A binder for the DUF4258 domain-containing protein of Lactobacillus iners faces a chemically mixed site. A helix presents a histidine and two arginines, while the strands and loops mingle hydrophobic side chains with hydroxyls, acids and further bases. Covering such a surface displaces water from polar groups, and the interactions formed in return have to pay for that loss.

Target sequence: MFVKTAHAKIRQSQRNISNIDIEKALRNPIHKESIITDELGRKSQKIIGDFTTVVINPDTMEVITTYPTKKSKRQRYLKWR

The starting design, a helical minibinder of 70 residues: MSEEELREFERIAREAAVATSPGDAYDLANDLDQLVDRVDEATAERIKEELRRLFEAQGFGYVFDSFFPQ

Co-folded model of the target and the binder:
């Protein structure tokens, strides 16, 4: 179970990304970028799945946004797996 | 750049200039990443340079760098 921002829900719908797609990305990512803490102390982490990329707050597991994984990025990371 | 691409660039710039949440910043950076794929390389470099400054001004330079490393 995860919480999404209102903007993330809109983008998820526009891009035909299901909750299952998000769960697959979180469970089986092809790459996880470093956790970043901004100047206000807010954490974010880009989690790259095969077809869906999810940005989360790793402390709360809130989904900040989601979008399709770019084909070039998928090919890049699968090459190194 | 086509009228539609210019309109999209202006929207992204307008929203980036006032973005206050990481989610909106990440989503806008993704929108920019899609836009730069649709324009020529010289235009792509120019709009990335301009948008980087807008993202940095709002404290989201780290978001921009996630998509467009220096």
């Amino acid at each position: 179970m995860f919480v999404k921002t209102a903007h993330a829900k809109i983008r998820q719908s526009q891009r035909n990304i299901s909750n299952i797609d998000i769960e697959k990305a979180l469970r089986n990512p092809i790459h996880k970028e470093s956790i970043i803490t901004d100047e206000l102390g807010r954490k974010s982490q880009k989690i790259i799945g095969d077809f869906t990329t999810v940005v989360i707050n790793p402390d709360t597991m809130e989904v900040i946004t989601t979008y399709p994984t770019k084909k070039s990025k998928r090919q890049r990371y699968l090459k190194w797996r | 750049m086509s009228e539609e691409e210019l309109r999209e660039f202006e929207r992204i710039a307008r929203e980036a200039a006032v973005a206050t949440s990481p989610g909106d910043a990440y989503d806008l950076a993704n929108d920019l990443d899609q836009l730069v794929d649709r324009v020529d390389e010289a235009t792509a470099e120019r709009i990335k340079e301009e948008l980087r400054r807008l993202f940095e001004a709002q404290g989201f330079g780290y978001v921009f760098d996630s998509f467009f490393p220096q």

All structures and outcomes here are computed by a structure prediction model, and real binding may differ.

At the start, the binder's helix 2 lays Y26 against target S44 and V55, and N30 against target Y67. Its D27 pairs with target R11 and R15, and its D33 and D37 with target K70. Helix 4 contributes F60, Y62, S66 and F67. Swaps always refer to the binder, and each mutant is made from and compared with the incumbent, the best design so far.

## Mutant 1: Y62P

Binder Y62, in helix 4, rests against target I36 and D38 and hydrogen bonds to the latter. With proline in its place, predicted affinity is higher, and Y62P is carried forward.

P62 touches only target I36. Binder F60 now reaches target D38, while binder S66 loses its hydrogen bond to target E33. The contacts alone do not explain the gain; proline may settle the local backbone in a way that suits the target's strands.

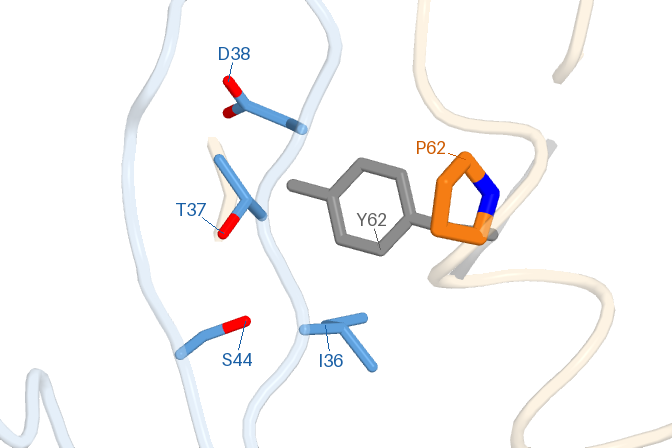
Y62P near target I36, D38 and S44, with the old side chain in gray, the new one in orange and target residues in blue. Dashes in these pictures mark polar contacts in a single prediction; some don't hold up in repeat predictions, and the text doesn't count them.

## Mutant 2: D27Y

Binder D27, in helix 2, forms salt bridges with target R11 and R15 and hydrogen bonds with target H7 and T65. Tyrosine here reduces predicted binding greatly, and the incumbent stays.

The model cannot place this mutant reliably on the target. A small carboxylate suits a cluster of positive charges and hydrogen bond donors, and a bulky neutral ring probably forfeits both the charge pairing and the fit.

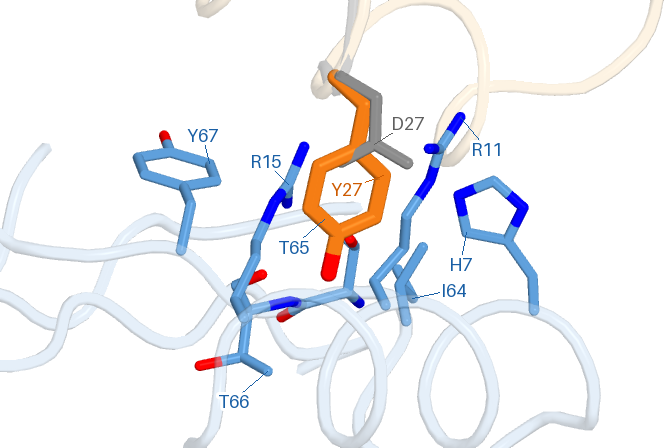
D27Y, superimposed on the earlier design's pose, among target H7, R11, R15 and T65.

## Mutant 3: D33H

Further along helix 2, binder D33 lies against target K70 and forms a salt bridge with it. The histidine mutant is inferior by the score and is dropped.

H33 still touches target K70 and hydrogen bonds to it, including through the backbone, but the salt bridge is gone. A mostly neutral imidazole seems a poor substitute for a negative charge beside this lysine.

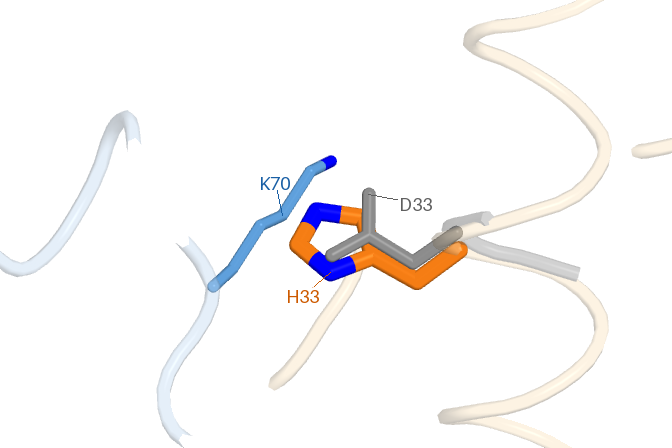
D33H beside target K70.

## Mutant 4: Q34L

Binder Q34, also in helix 2, has no lasting contact with the target. Swapping it for leucine improves predicted binding, so Q34L joins Y62P in the incumbent.

L34 only grazes target K70, and binder F60 loses its contact with target D38, so the interface offers little explanation. Leucine favors helices and may steady the segment that carries binder D33 and D37.

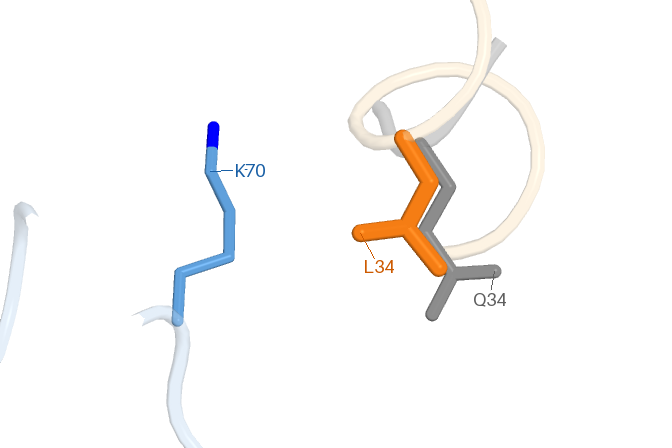
Q34L and target K70.

## Mutant 5: G23L

Binder G23, early in helix 2, makes a backbone hydrogen bond to target H7. When it becomes leucine, predicted affinity is much lower, and glycine is retained.

L23 presses against target H7 and I64, and binder S66 regains its bond to target E33, but the backbone hydrogen bond at position 23 disappears. Glycine probably lets the helix approach closely, whereas leucine props it away. Added contact need not mean a better fit.

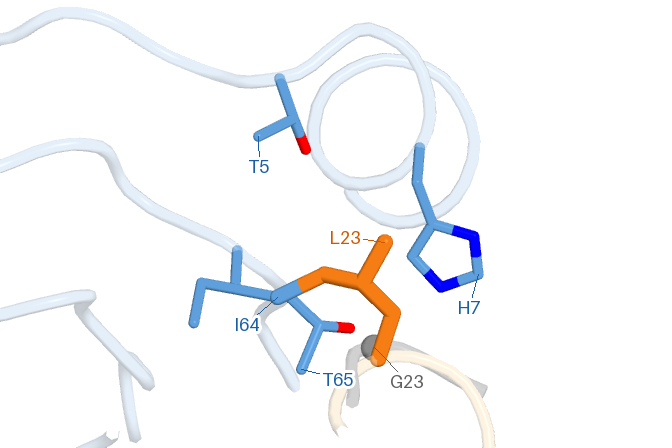
G23L with target T5, H7, I64 and T65.

## Mutant 6: D27R

This swap reverses the charge of binder D27, the partner of target H7, R11, R15 and T65. Predicted binding is reduced, and aspartate stays.

R27 touches target R11, bringing two positive charges together, and the aspartate's salt bridges and hydrogen bonds are lost. The penalty is smaller than with tyrosine, perhaps because a flexible chain is easier to accommodate than a rigid ring. Both results suggest that this spot prefers a small acid.

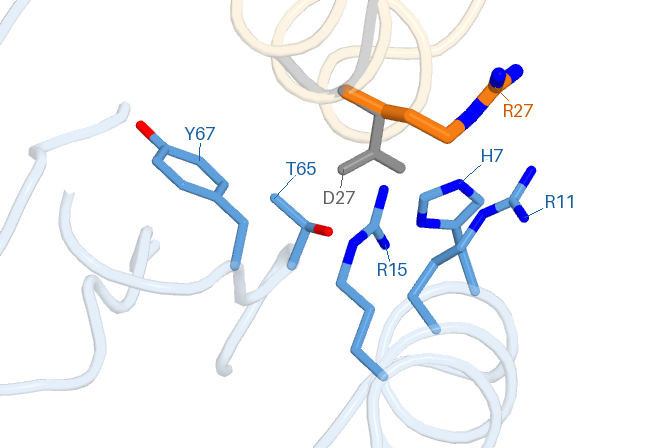
D27R among target H7, R11, R15 and T65.

## Mutant 7: P62Y

Binder P62 touches target I36, and this swap restores the original tyrosine with L34 now present. The mutant is inferior by the score, so proline remains.

Y62 contacts target I36 and D38, and binder S66 again hydrogen bonds to target E33. Proline thus wins with either residue at position 34 despite touching less, which fits an effect on backbone shape.

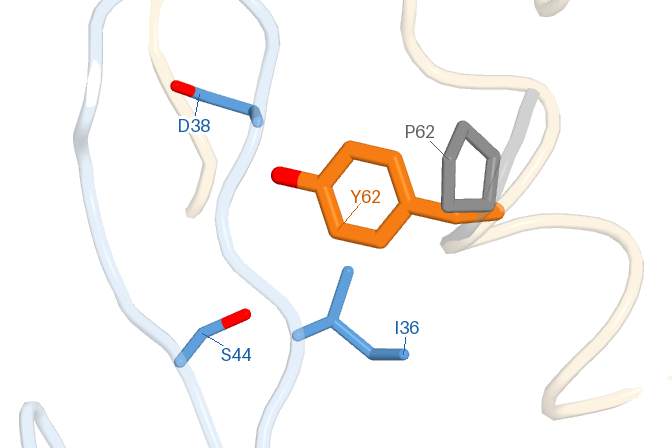
P62Y near target I36, D38 and S44.

## Mutant 8: P22L

Binder P22 begins helix 2 and leans on target R42. With leucine there, predicted binding is essentially unchanged, and the incumbent keeps its proline.

L22 holds the contact with target R42 and adds target I64, while binder V63 reaches target I36. The extra hydrophobic contact may be offset by losing proline's rigidity at the start of the helix.

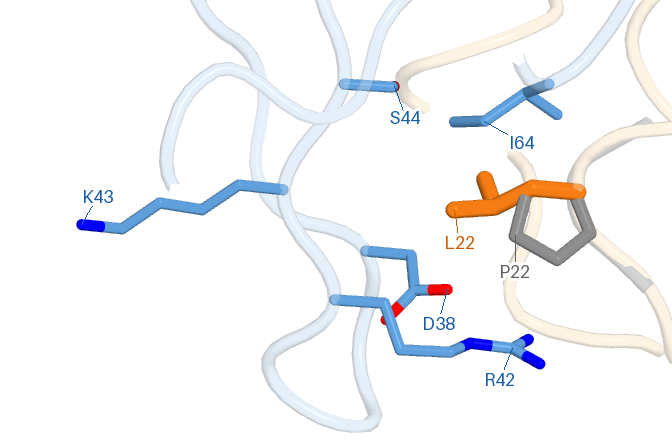
P22L with target R42, S44 and I64.

## Mutant 9: S21E+E50T+G59R

Binder S21 and G59 sit in loops, where they brush target R42 and E39 respectively; binder E50, in helix 3, has no persistent target contact. Together the swaps give higher predicted affinity, and all three enter the incumbent.

E21 forms a salt bridge with target R42, and R59 lies against target E39 and forms another. T50 makes no stable contact either. The new charge pairs are the likely source of the gain, though this mutant cannot divide the credit among its swaps.

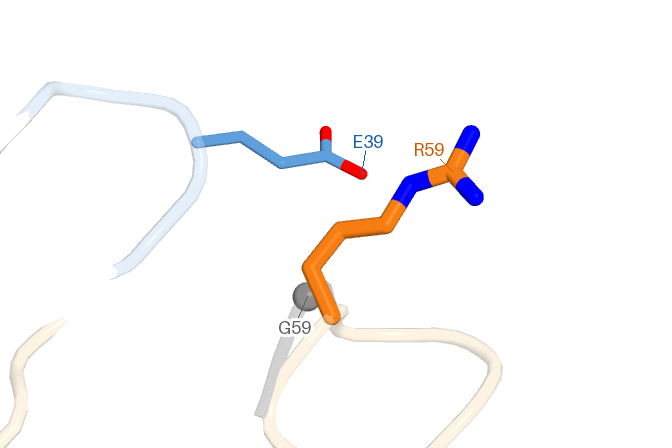
G59R beside target E39.

## Mutant 10: F67W

Binder F67, in helix 4, nestles against target K46 and Y67. Predicted affinity is lower with tryptophan, and the swap is discarded.

W67 touches the same residues, but neighboring binder S66 loses its backbone hydrogen bond to target K46. The larger ring probably nudges this end of the helix out of position without finding a new partner.

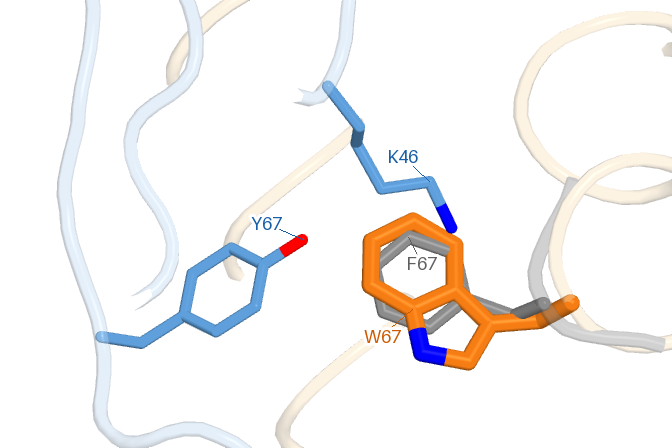
F67W against target K46 and Y67.

## Mutant 11: D33R+D37E+F67L

Binder D33 and D37 both form salt bridges with target K70, while binder F67 contacts target K46 and Y67. The triple mutant is far inferior by the score, and the incumbent stands.

No dependable arrangement of the complex emerges, so new contacts cannot be read. Repulsion between R33 and target K70 is plausible, and would fit the preference for an acid suggested by D33H. The longer acid at 37 and the lost ring at 67 may also contribute.

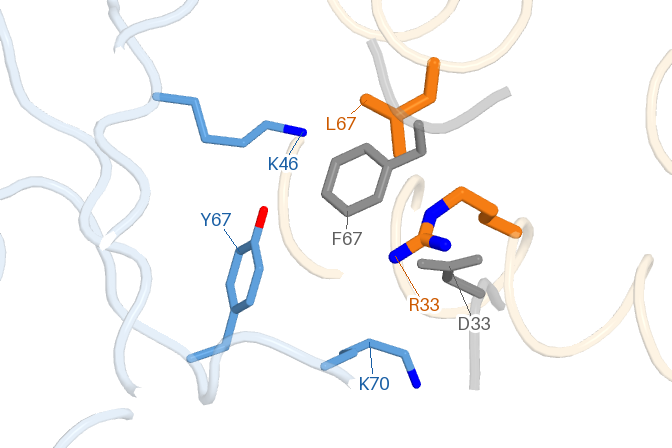
D33R and F67L with target K46, Y67 and K70.

## Mutant 12: Y26F+R59G+P62Y

Binder Y26 hydrogen bonds to target S44 and lies across target S44, K46 and V55. Binder R59 pairs with target E39, and binder P62 touches target I36. Changing all three sharply reduces predicted binding, and none of the swaps is kept.

F26 keeps the ring contacts and adds target I36 but lacks the hydrogen bond. G59 lets go of target E39, and Y62 touches target I36 and D38. Binder T20 and E21 lose their bonds to target R42, while binder D24 gains contact with target H7 and a salt bridge to target R11, suggesting that the binder shifts. Since P62Y is unfavorable alone, the loss cannot simply be assigned to the missing hydroxyl.

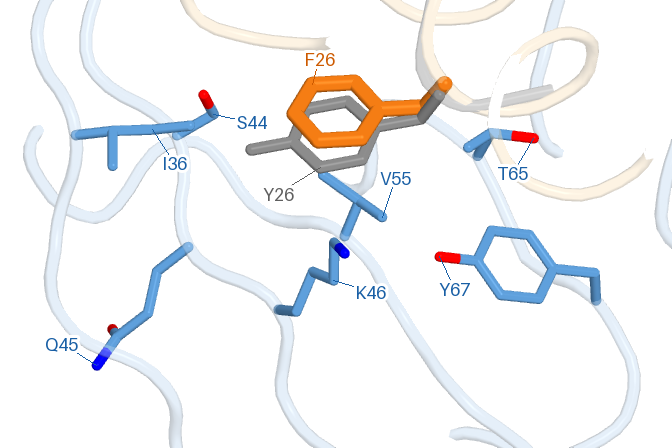
Y26F over target I36, S44, K46 and V55.

## Mutant 13: N30Q+P62Y+S66D

Binder N30 touches target Y67, binder P62 touches target I36, and binder S66 makes backbone and side-chain hydrogen bonds with target K46. For this combination, predicted affinity is far lower, leaving the incumbent in place.

Q30 still meets target Y67, and Y62 contacts target I36 and hydrogen bonds to target D38. D66 trades serine's hydrogen bonds for a salt bridge with target K46, but also comes close to the negative charge of target E33. That repulsion may add to the known cost of P62Y. A new charge feels all its neighbors.

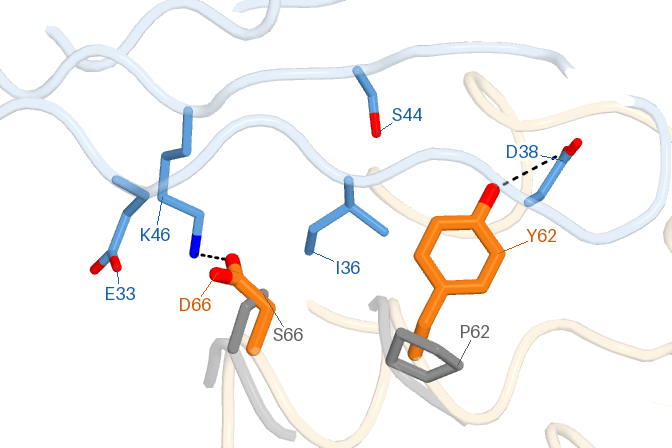
S66D and P62Y with target E33, I36, D38 and K46.

## Mutant 14: Y26P

Proline replaces binder Y26, whose ring covers target S44, K46 and V55 from within helix 2. Predicted binding is greatly reduced, so tyrosine stays.

P26 touches target V55 and T65 and has no bond to target S44. The salt bridges from binder E21 to target R42 and from binder R59 to target E39 also vanish. Proline lacks the amide hydrogen needed inside a helix, so a distortion could explain these distant losses.

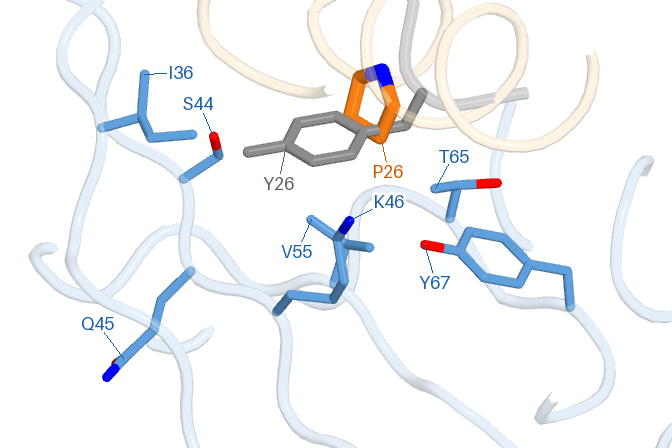
Y26P near target S44, K46, V55 and T65.

## Mutant 15: R59E

Binder R59 reaches from its loop to form a salt bridge with target E39. Glutamate makes the design inferior by the score, and arginine is retained.

E59 still touches target E39, but now acid faces acid. This single swap supports a role for charge at position 59, although it cannot separate lost attraction from added repulsion.

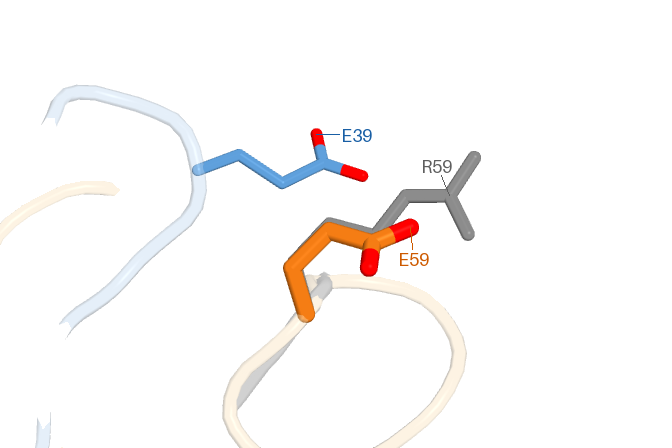
R59E beside target E39.

## Mutant 16: Y26M

Methionine takes the place of binder Y26, which hydrogen bonds to target S44 and also contacts target K46 and V55. Predicted affinity is lower, and the swap is not adopted.

M26 still meets target K46 and V55 but loses target S44, and binder P62 parts from target I36. Methionine suits a helix and preserves some hydrophobic contact, which may be why it costs less than proline. It offers neither tyrosine's flat ring nor its hydroxyl.

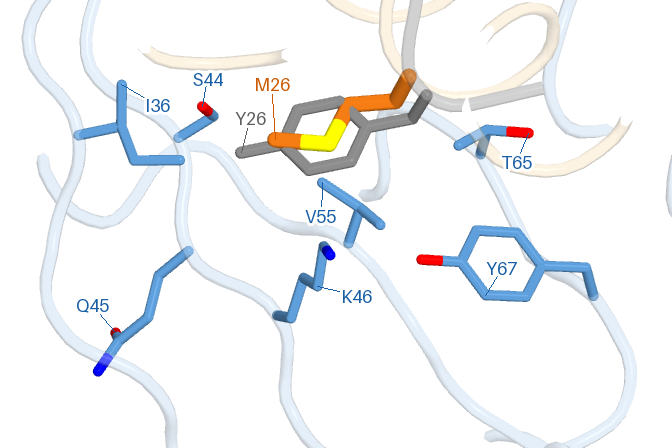
Y26M over target I36, S44, K46 and V55.

## Mutant 17: E21P+L34E+D37K

Binder E21 pairs with target R42, binder L34 skims target K70, and binder D37 forms a salt bridge with that same lysine. The mutant is greatly inferior by the score and is set aside.

Both salt bridges are lost. P21 makes only glancing contact with target R42, as E34 and K37 do with target K70. A new hydrogen bond from binder N30 to target K70 apparently fails to compensate. The lost charge pairs are a likely cause, but no swap is isolated here.

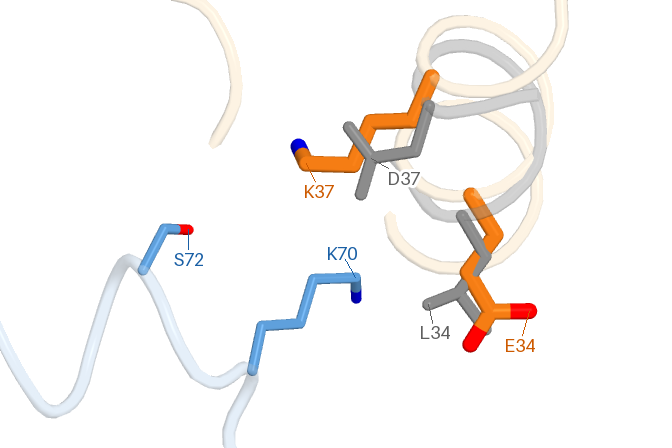
D37K and L34E near target K70 and S72.

## What this target wants

The best design overall is mutant 9, which carries S21E+Q34L+E50T+G59R+Y62P. It is far superior to the start by the score, and its interface is predicted with confidence.

Final sequence: MSEEELREFERIAREAAVATEPGDAYDLANDLDLLVDRVDEATAERIKETLRRLFEAQRFGPVFDSFFPQ

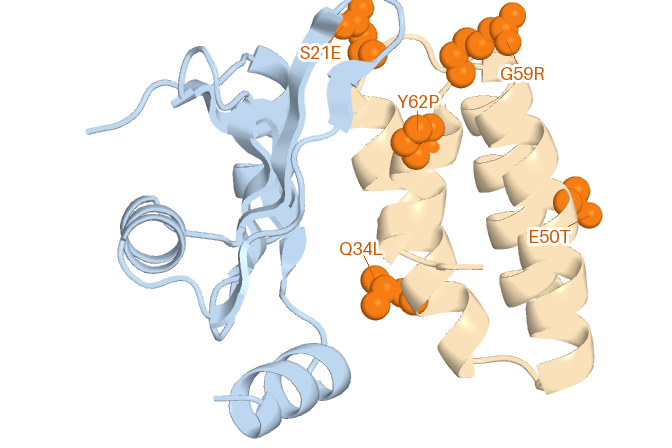
The final complex, with the target in pale blue, the binder in pale orange and side chains that differ from the start as orange spheres.

The predictions favor a helix 2 whose acids match the target's bases. Binder D27 sits among target H7, R11, R15 and T65, supported in the final model by binder D24 at target H7 and binder D31 at target R15. Binder D33 and D37 share target K70. On the same helix, the predictions prefer glycine at 23, where room seems scarce, and tyrosine at 26, which both covers the strands and bonds to target S44. Leucine at 34 helps despite minimal contact.

Around this core, the favored design places an acid at binder position 21 opposite target R42 and a base at binder position 59 opposite target E39. Helix 4 does best with proline at 62 by target I36, and with serine at 66 and phenylalanine at 67 by target K46. The evidence for binder positions 21, 37 and 66 comes only from combined swaps and is less certain.

The predictions disfavor removing the acids that face the target's bases, setting like charges side by side, adding bulk at binder positions 23 or 67, and putting proline at 26. On this surface they reward matched charges and a close fit more consistently than extra contact.